# Minibinder mutations against a TIGR00266 family protein

Target, a TIGR00266 family protein: MVDYEIQGTDVQYLRAVLGSGESVYVEPGHLIYKDRQSRLDVRAGGLKGMISHMLGGSAVFLLKVDGPGEVASAGFLPGKIHRIDLRGGGIIAEFNAFLCMDSGIQYSTKFAGIWQGLLGGEGLFLEHFSGTGSIFLHGHGQVIERDLGAGDEISVELSHVLAFDDTVQYNVERIGGLRTMILGGLEGEGLFFAHMRGPGRVWIHSISLFQLAAKLMVRQ

Starting binder: SNPDGSESVYFPFMGKRFLLIKDKDGNVTVYKHNFDGSLSLVLKMHEDDDRTVEEFMEILARQ

Modelled complex:
């Protein structure tokens, strides 16, 4: 069993200690360090095979780290790491959330069509994780957790959605004027809310990467 | 799959968004989906391209 440790308080990283025969999957570019003896595997099967698997929805862009040894990973921005233990269930997460997972967890990329076009373009991409084991997500700022009972609801501004149990039902509502949409700026596009209904857990980040990136791109 | 026989997938990579399209003849086009909603051409190739997976990932990472 991999020994995981979340380090830090407000700016966190994940430390994993792997035994012989143990492995984890890590988002490429989030690996900080590994012990020299730990193996790093890239997917075999050539470029043609990878393209075929991607078109079929298979998870192909995960870096596998094989023990024995220590490995560390962290998100791009200051924030917190949230551990979720799956016991045959599933979660849906925004595409920037994934950090690390046990090798027994299944990953698929799904394009969430109902979210497409709502954020000034191609919408919010969602990733589905299911199976048994631990998965680690990084949230920007703080991670807020709400545990919804059957029939409970919360409305979350769409770009702040981090993840939710796949038992959570939702619909997206746009609030705002057409005039601001024509002008095309982030501040002019109105508001999108995910109205989420339990049962299940909902995770929210206090900082939106989408909104931050948009404000930085307005600079000349 | 699409009505014209092509296949496509949107996928994230290193905080960026990409669209990959393969037509019925095996021609592959990859776009970066920019924040403003536009598509920037990254790569055109055939599915039998001799690049490695690592070389392909490196091209995407530079976008």

All structures and effects on binding are computed, not measured, with each outcome reflecting how a prediction model scores the interface.

## Candidate 1

The binder mutations are V9->M, G15->Y, V53->N and L60->Y. On the target, V9 meets M54 and L55, G15 grazes F95 and N96, V53 meets G46 and M50, and L60 meets F61.

The candidate is inferior by the score, so the starting design remains the baseline. No reliable pose emerges. Polar asparagine may suit the target's M50 poorly, though any of the four could be responsible.

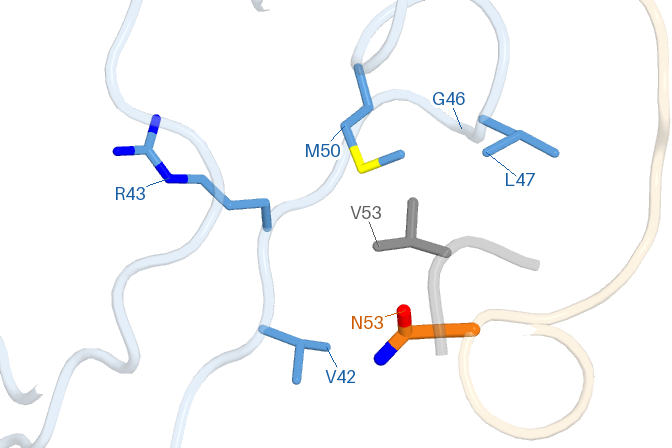
Binder V53->N, overlaid on the baseline pose near target G46, L47 and M50, with the old side chain gray, the new orange and the target blue. Each close-up shows one of several predicted models, with close polar atoms joined by dashes; the description keeps to bonds found in a majority of the models.

## Candidate 2

M45->W, R51->M and E54->L alter the binder's fourth strand, a loop and the helix. M45 rests on target L47 and I51, R51 grazes L47, and E54 meets V42.

The score is essentially level, and the baseline stands. W45 keeps both partners and M51 settles against target L47, while L54 makes no lasting contact. Small gains and losses may cancel.

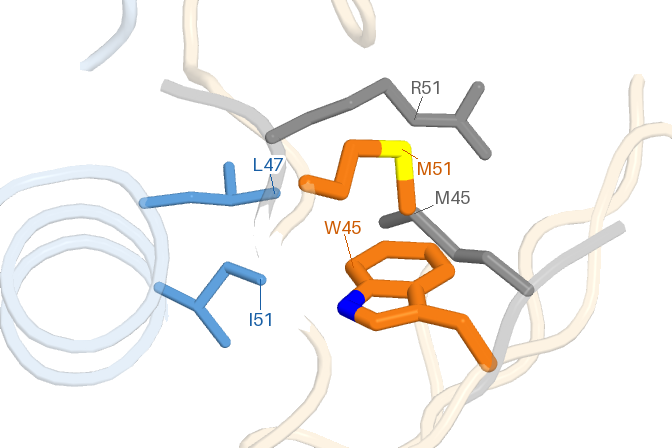
Binder M45->W and R51->M with target L47 and I51.

## Candidate 3

M45->W and R51->M return beside target L47, joined by S8->K and M14->A. Binder S8, in the first strand, skims target L55, and loop residue M14 skims target E27, P28 and G29.

Far superior by the score, this becomes the baseline. Binder A14 and F13 now press on target G29, while W45 and M51 cover L47. Binder F35 gains target A213 and M57 gains L63, though E54 loosens from V42. Smaller alanine may let the loop sit closer, but K8 and the retained E54 also distinguish this from candidate 2.

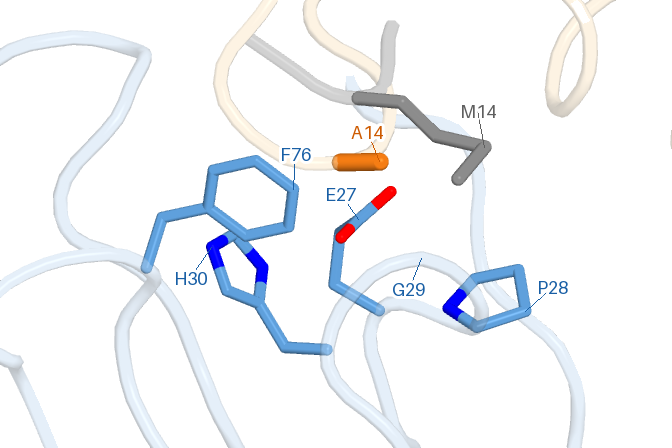
Binder M14->A with target E27, P28 and G29.

## Candidate 4

The binder takes K8->E, W45->K, M51->L and E54->L. W45 covers target L47 and I51, and M51 shares L47. K8 and E54 only brush target L55 and V42, respectively.

By the score, it falls far below the baseline. L51 holds target L47 and L54 reaches V42, but K45 loses I51. Binder F13 and A14 also leave target G29. Despite some gains elsewhere, placing a charge on the nonpolar L47/I51 patch is a plausible cost.

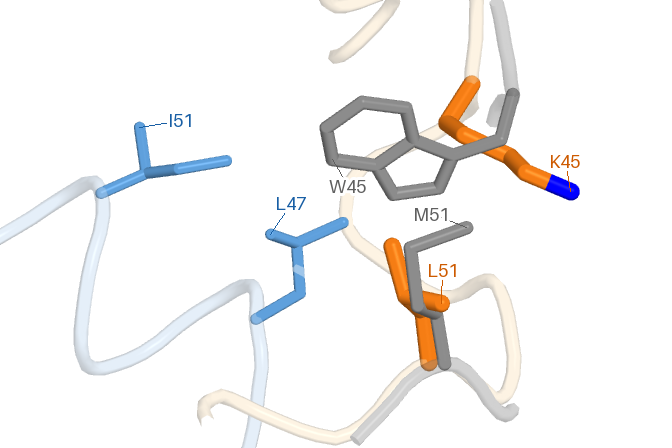
Binder M51->L and W45->K with target L47 and I51.

## Candidate 5

This candidate combines K16->M, F35->W and F56->V. Binder K16 has no stable partner, loop residue F35 lies against target F210, A213 and M217, and helix residue F56 meets target L47.

It is superior by the score, and all three mutations carry forward. W35 contacts target E122, F210 and M217, V56 contacts L47 and F61, and M16 stays free. Binder P12 gains target V60 and E127, while F13 loses G29. A broader ring at 35 and a smaller residue at 56 may improve the fit, but neither is tested alone.

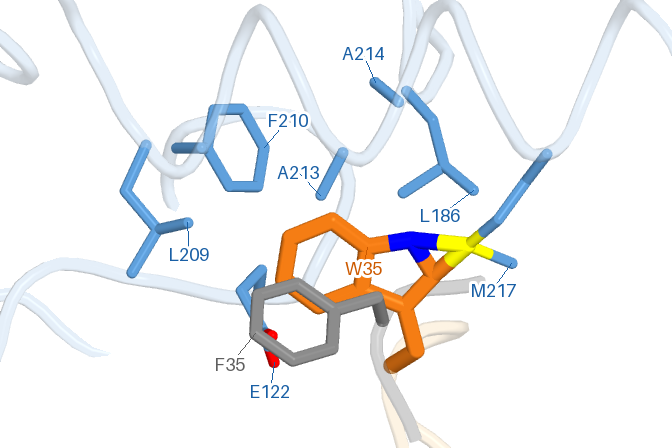
Binder F35->W with target E122, F210, A213 and M217.

## Candidate 6

E54->L comes alone. In the baseline, this binder helix glutamate has no persistent target contact.

The score rates it superior, making it the new baseline. L54 merely brushes target V42, and binder R17 loses its contact with target F125 and its hydrogen bond to the G123 backbone. Leucine may suit the nonpolar surroundings, but the contacts do not explain the gain.

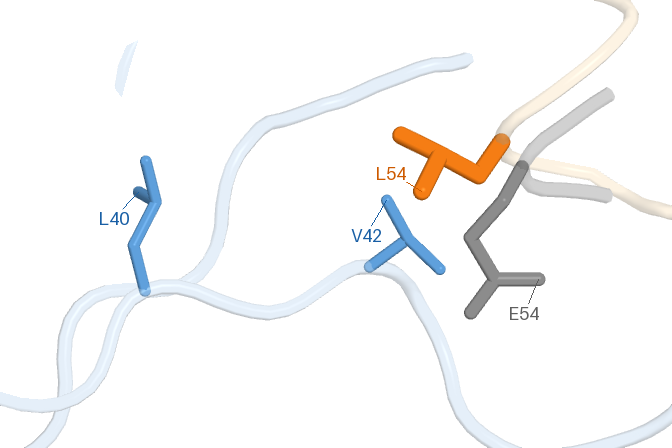
Binder E54->L with target L40 and V42.

## Candidate 7

The binder mutations are L20->V, H33->Y, W35->R and M57->F. On the target, L20 meets I51 and L55, H33 grazes G120, W35 spans L209, F210, A213 and M217, and M57 meets P28, V42 and F61.

The result is far inferior by the score. Without a dependable pose, the new contacts are unknown. Arginine may be ill suited to the hydrophobic helix that W35 covers, and rigid phenylalanine may not fit where methionine bends.

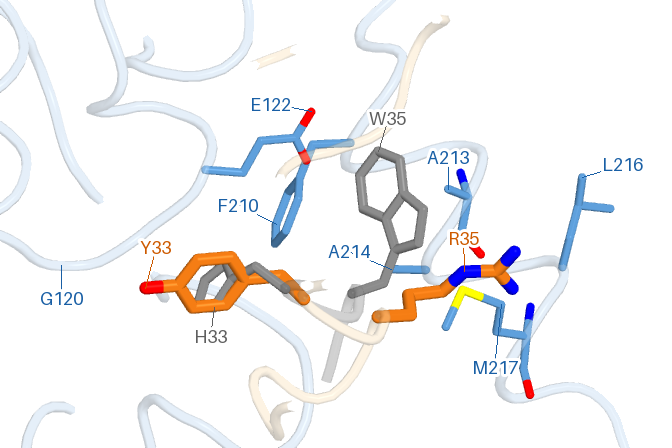
Binder W35->R and H33->Y, overlaid on the baseline pose near target G120, F210 and M217.

## Candidate 8

E7->F, K8->R, E47->R and L54->F come together. Binder E7 lies on target L55, which K8 skims. Binder E47 meets target K48, and L54 brushes V42.

This set is far inferior by the score, and its placement is uncertain. Reversing the charge beside target K48 could cause repulsion and disturb that lysine's salt bridge with binder D48.

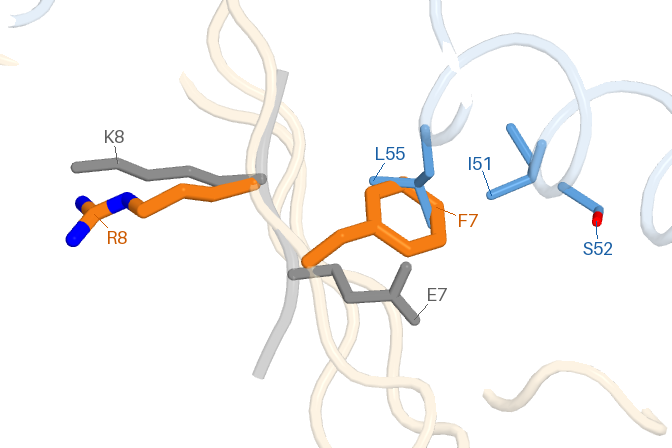
Binder E7->F and K8->R, overlaid on the baseline pose near target I51, S52 and L55.

## Candidate 9

The binder receives E7->P, P12->V and M57->E. E7 touches target L55, P12 nestles among V60, F95 and E127, and M57 bridges P28, V42 and F61.

The score marks it far inferior, and the model cannot place it reliably. Proline at 7 removes a backbone hydrogen-bond donor and may distort the first strand, while glutamate at 57 would bring charge into a nonpolar site.

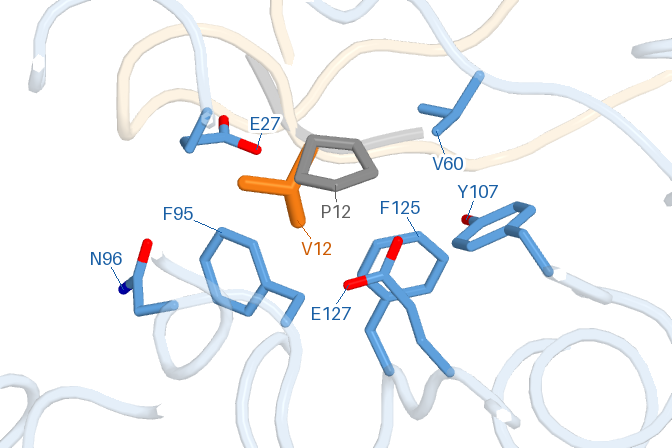
Binder P12->V, overlaid on the baseline pose near target V60, F95 and E127.

## Candidate 10

Here the mutations are E7->M, F11->I, M16->I and H33->Y. Binder E7 meets target L55, F11 rests on M54 and F61, and H33 grazes G120. Binder M16 has no regular partner.

The baseline stays, as the candidate is far inferior by the score. M7 keeps target L55, I16 and Y33 make only glancing contacts, and I11 retains F61 but loses M54. Isoleucine may be too short to span both target residues as the ring does.

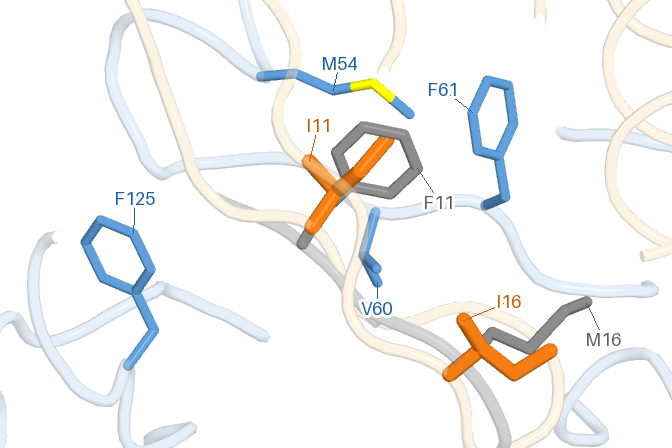
Binder F11->I and M16->I with target M54, V60, F61 and F125.

## Candidate 11

M16->K and W35->F restore starting residues, alongside W45->L. Binder M16 is free of the target, W35 covers the target helix from L209 to M217, and W45 covers L47 and I51.

By the score, the combination is far inferior. K16 and F35 make no sustained contact, L45 holds only target L47, and binder A14 loses its backbone hydrogen bond to target E27. Shrinking both tryptophans probably leaves two hydrophobic patches less well covered.

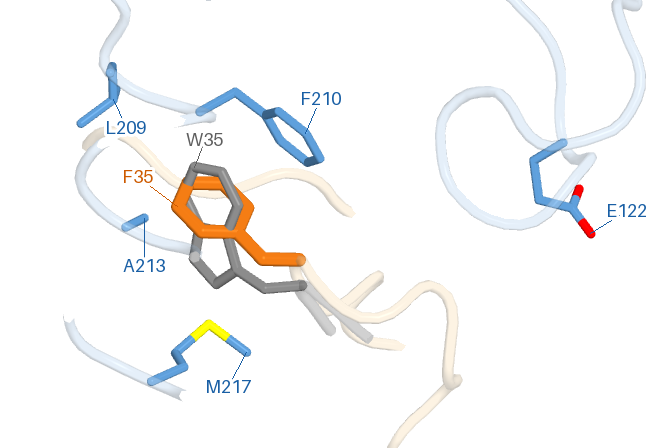
Binder W35->F with target L209, F210, A213 and M217.

## Candidate 12

Y10->F, M16->F and R17->H change the binder's first two strands. Y10 leans on target F125 and R17 on F95, while M16 lacks a stable contact.

The candidate proves far inferior by the score. Yet F10 and H17 keep the same partners, F16 stays free, and binder H33 and M57 gain target E122 and L63, respectively. These contacts leave the drop unexplained.

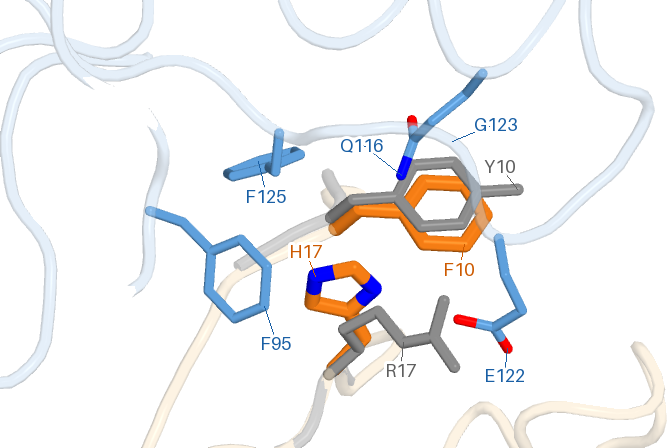
Binder Y10->F and R17->H with target F95, E122 and F125.

## Candidate 13

The binder carries E7->Q, F13->Y, W35->F and M57->L. E7 meets target L55, and W35 spans L209, F210, A213 and M217. F13 and M57 share target P28 and F61, with M57 also reaching V42.

Against the baseline, it is far inferior by the score. Q7 keeps its partner, but F35 holds only target A213, L57 loses V42, and both Y13 and binder L60 lose F61. Thinner hydrophobic packing at several sites is the likely cause.

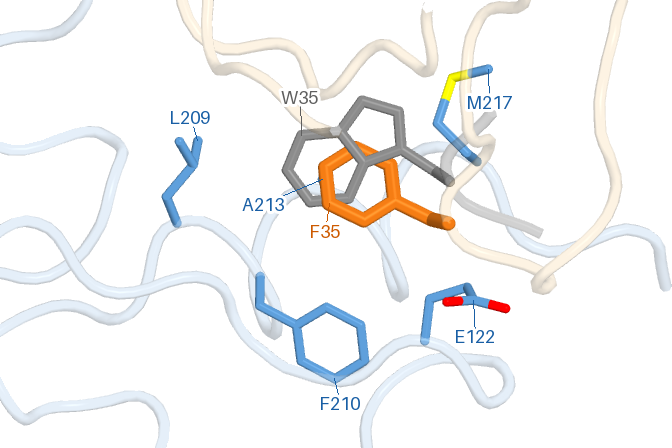
Binder W35->F beside target L209, F210, A213 and M217.

## Candidate 14

This candidate makes F13->L, G15->A and M57->K. Binder F13 and M57 both contact target P28 and F61, M57 also meets V42, and loop residue G15 skims E27, F76 and N96.

It comes out far inferior by the score, with no trustworthy pose. As in candidate 9, a charge at 57 may be costly to bury. Losing the ring at 13 or glycine's flexibility could also contribute.

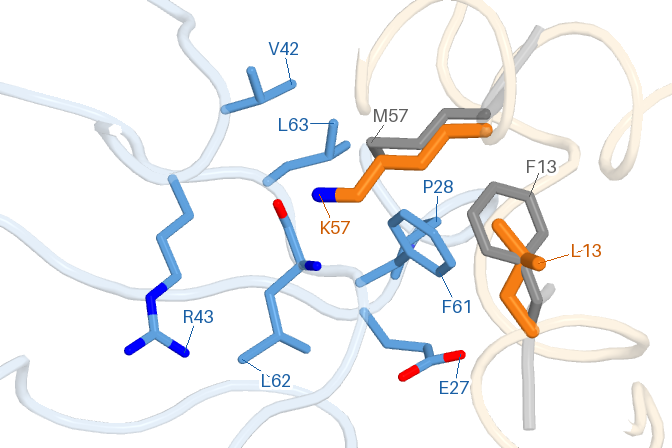
Binder M57->K and F13->L, overlaid on the baseline pose near target P28, V42 and F61.

## Candidate 15

K8->W is the sole mutation, replacing a binder strand lysine that lightly touches target L55.

The score rates it far inferior. W8 only grazes target L55 and T109, while binder L20 loses L55 and M57 loses V42. The bulky ring may shift the binder without adding useful packing of its own.

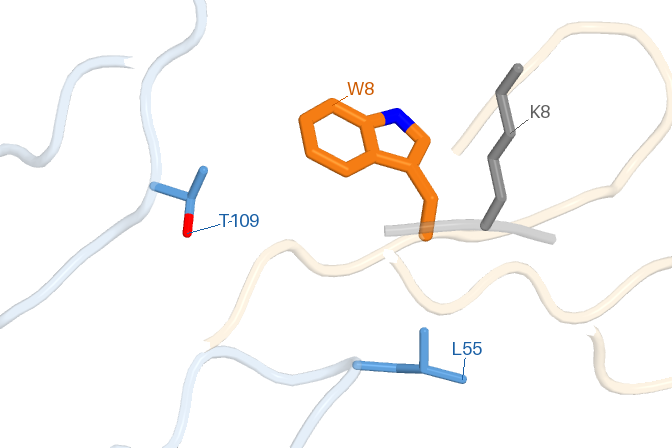
Binder K8->W with target L55 and T109.

## What the predictions favor

The best design is candidate 6, far superior to the start by the score and with a confidently predicted interface. It carries S8->K, M14->A, K16->M, F35->W, M45->W, R51->M, E54->L and F56->V.

Final binder: SNPDGSEKVYFPFAGMRFLLIKDKDGNVTVYKHNWDGSLSLVLKWHEDDDMTVLEVMEILARQ

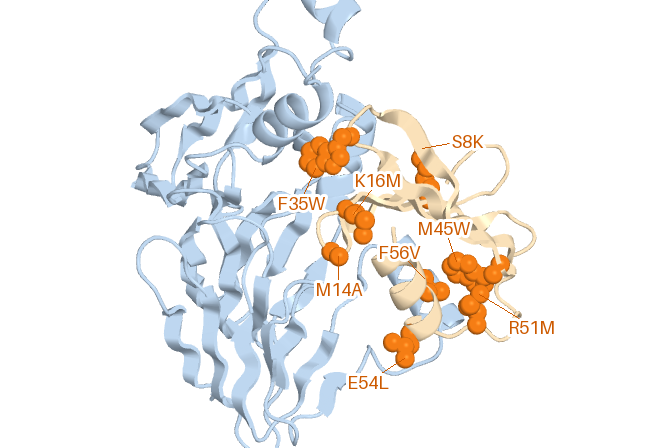
The final complex, with the target pale blue, the binder pale orange and side chains that differ from the start as orange spheres.

The predictions favor broad hydrophobic coverage, although most preferences are inferred from grouped mutations. Binder V9, F11, L20, W45 and M51 cover the target helix bearing L47, I51, M54 and L55. Target F61 is surrounded by the binder's aromatic F11 and F13 and nonpolar V53, V56, M57 and L60. Tryptophan at binder position 35 spans the target helix from L209 to M217, while binder Y10, P12 and R17 cover the target's F95/F125 region.

Around these patches, the favored binder has small residues at 14 and 15, leucine rather than glutamate at 54, and acidic residues at 47 and 48 facing target K48. For predicted binding, the changes to avoid are charges at binder positions 35, 45 or 57, smaller replacements for the aromatics at 11, 13, 35 and 45, and tryptophan at 8.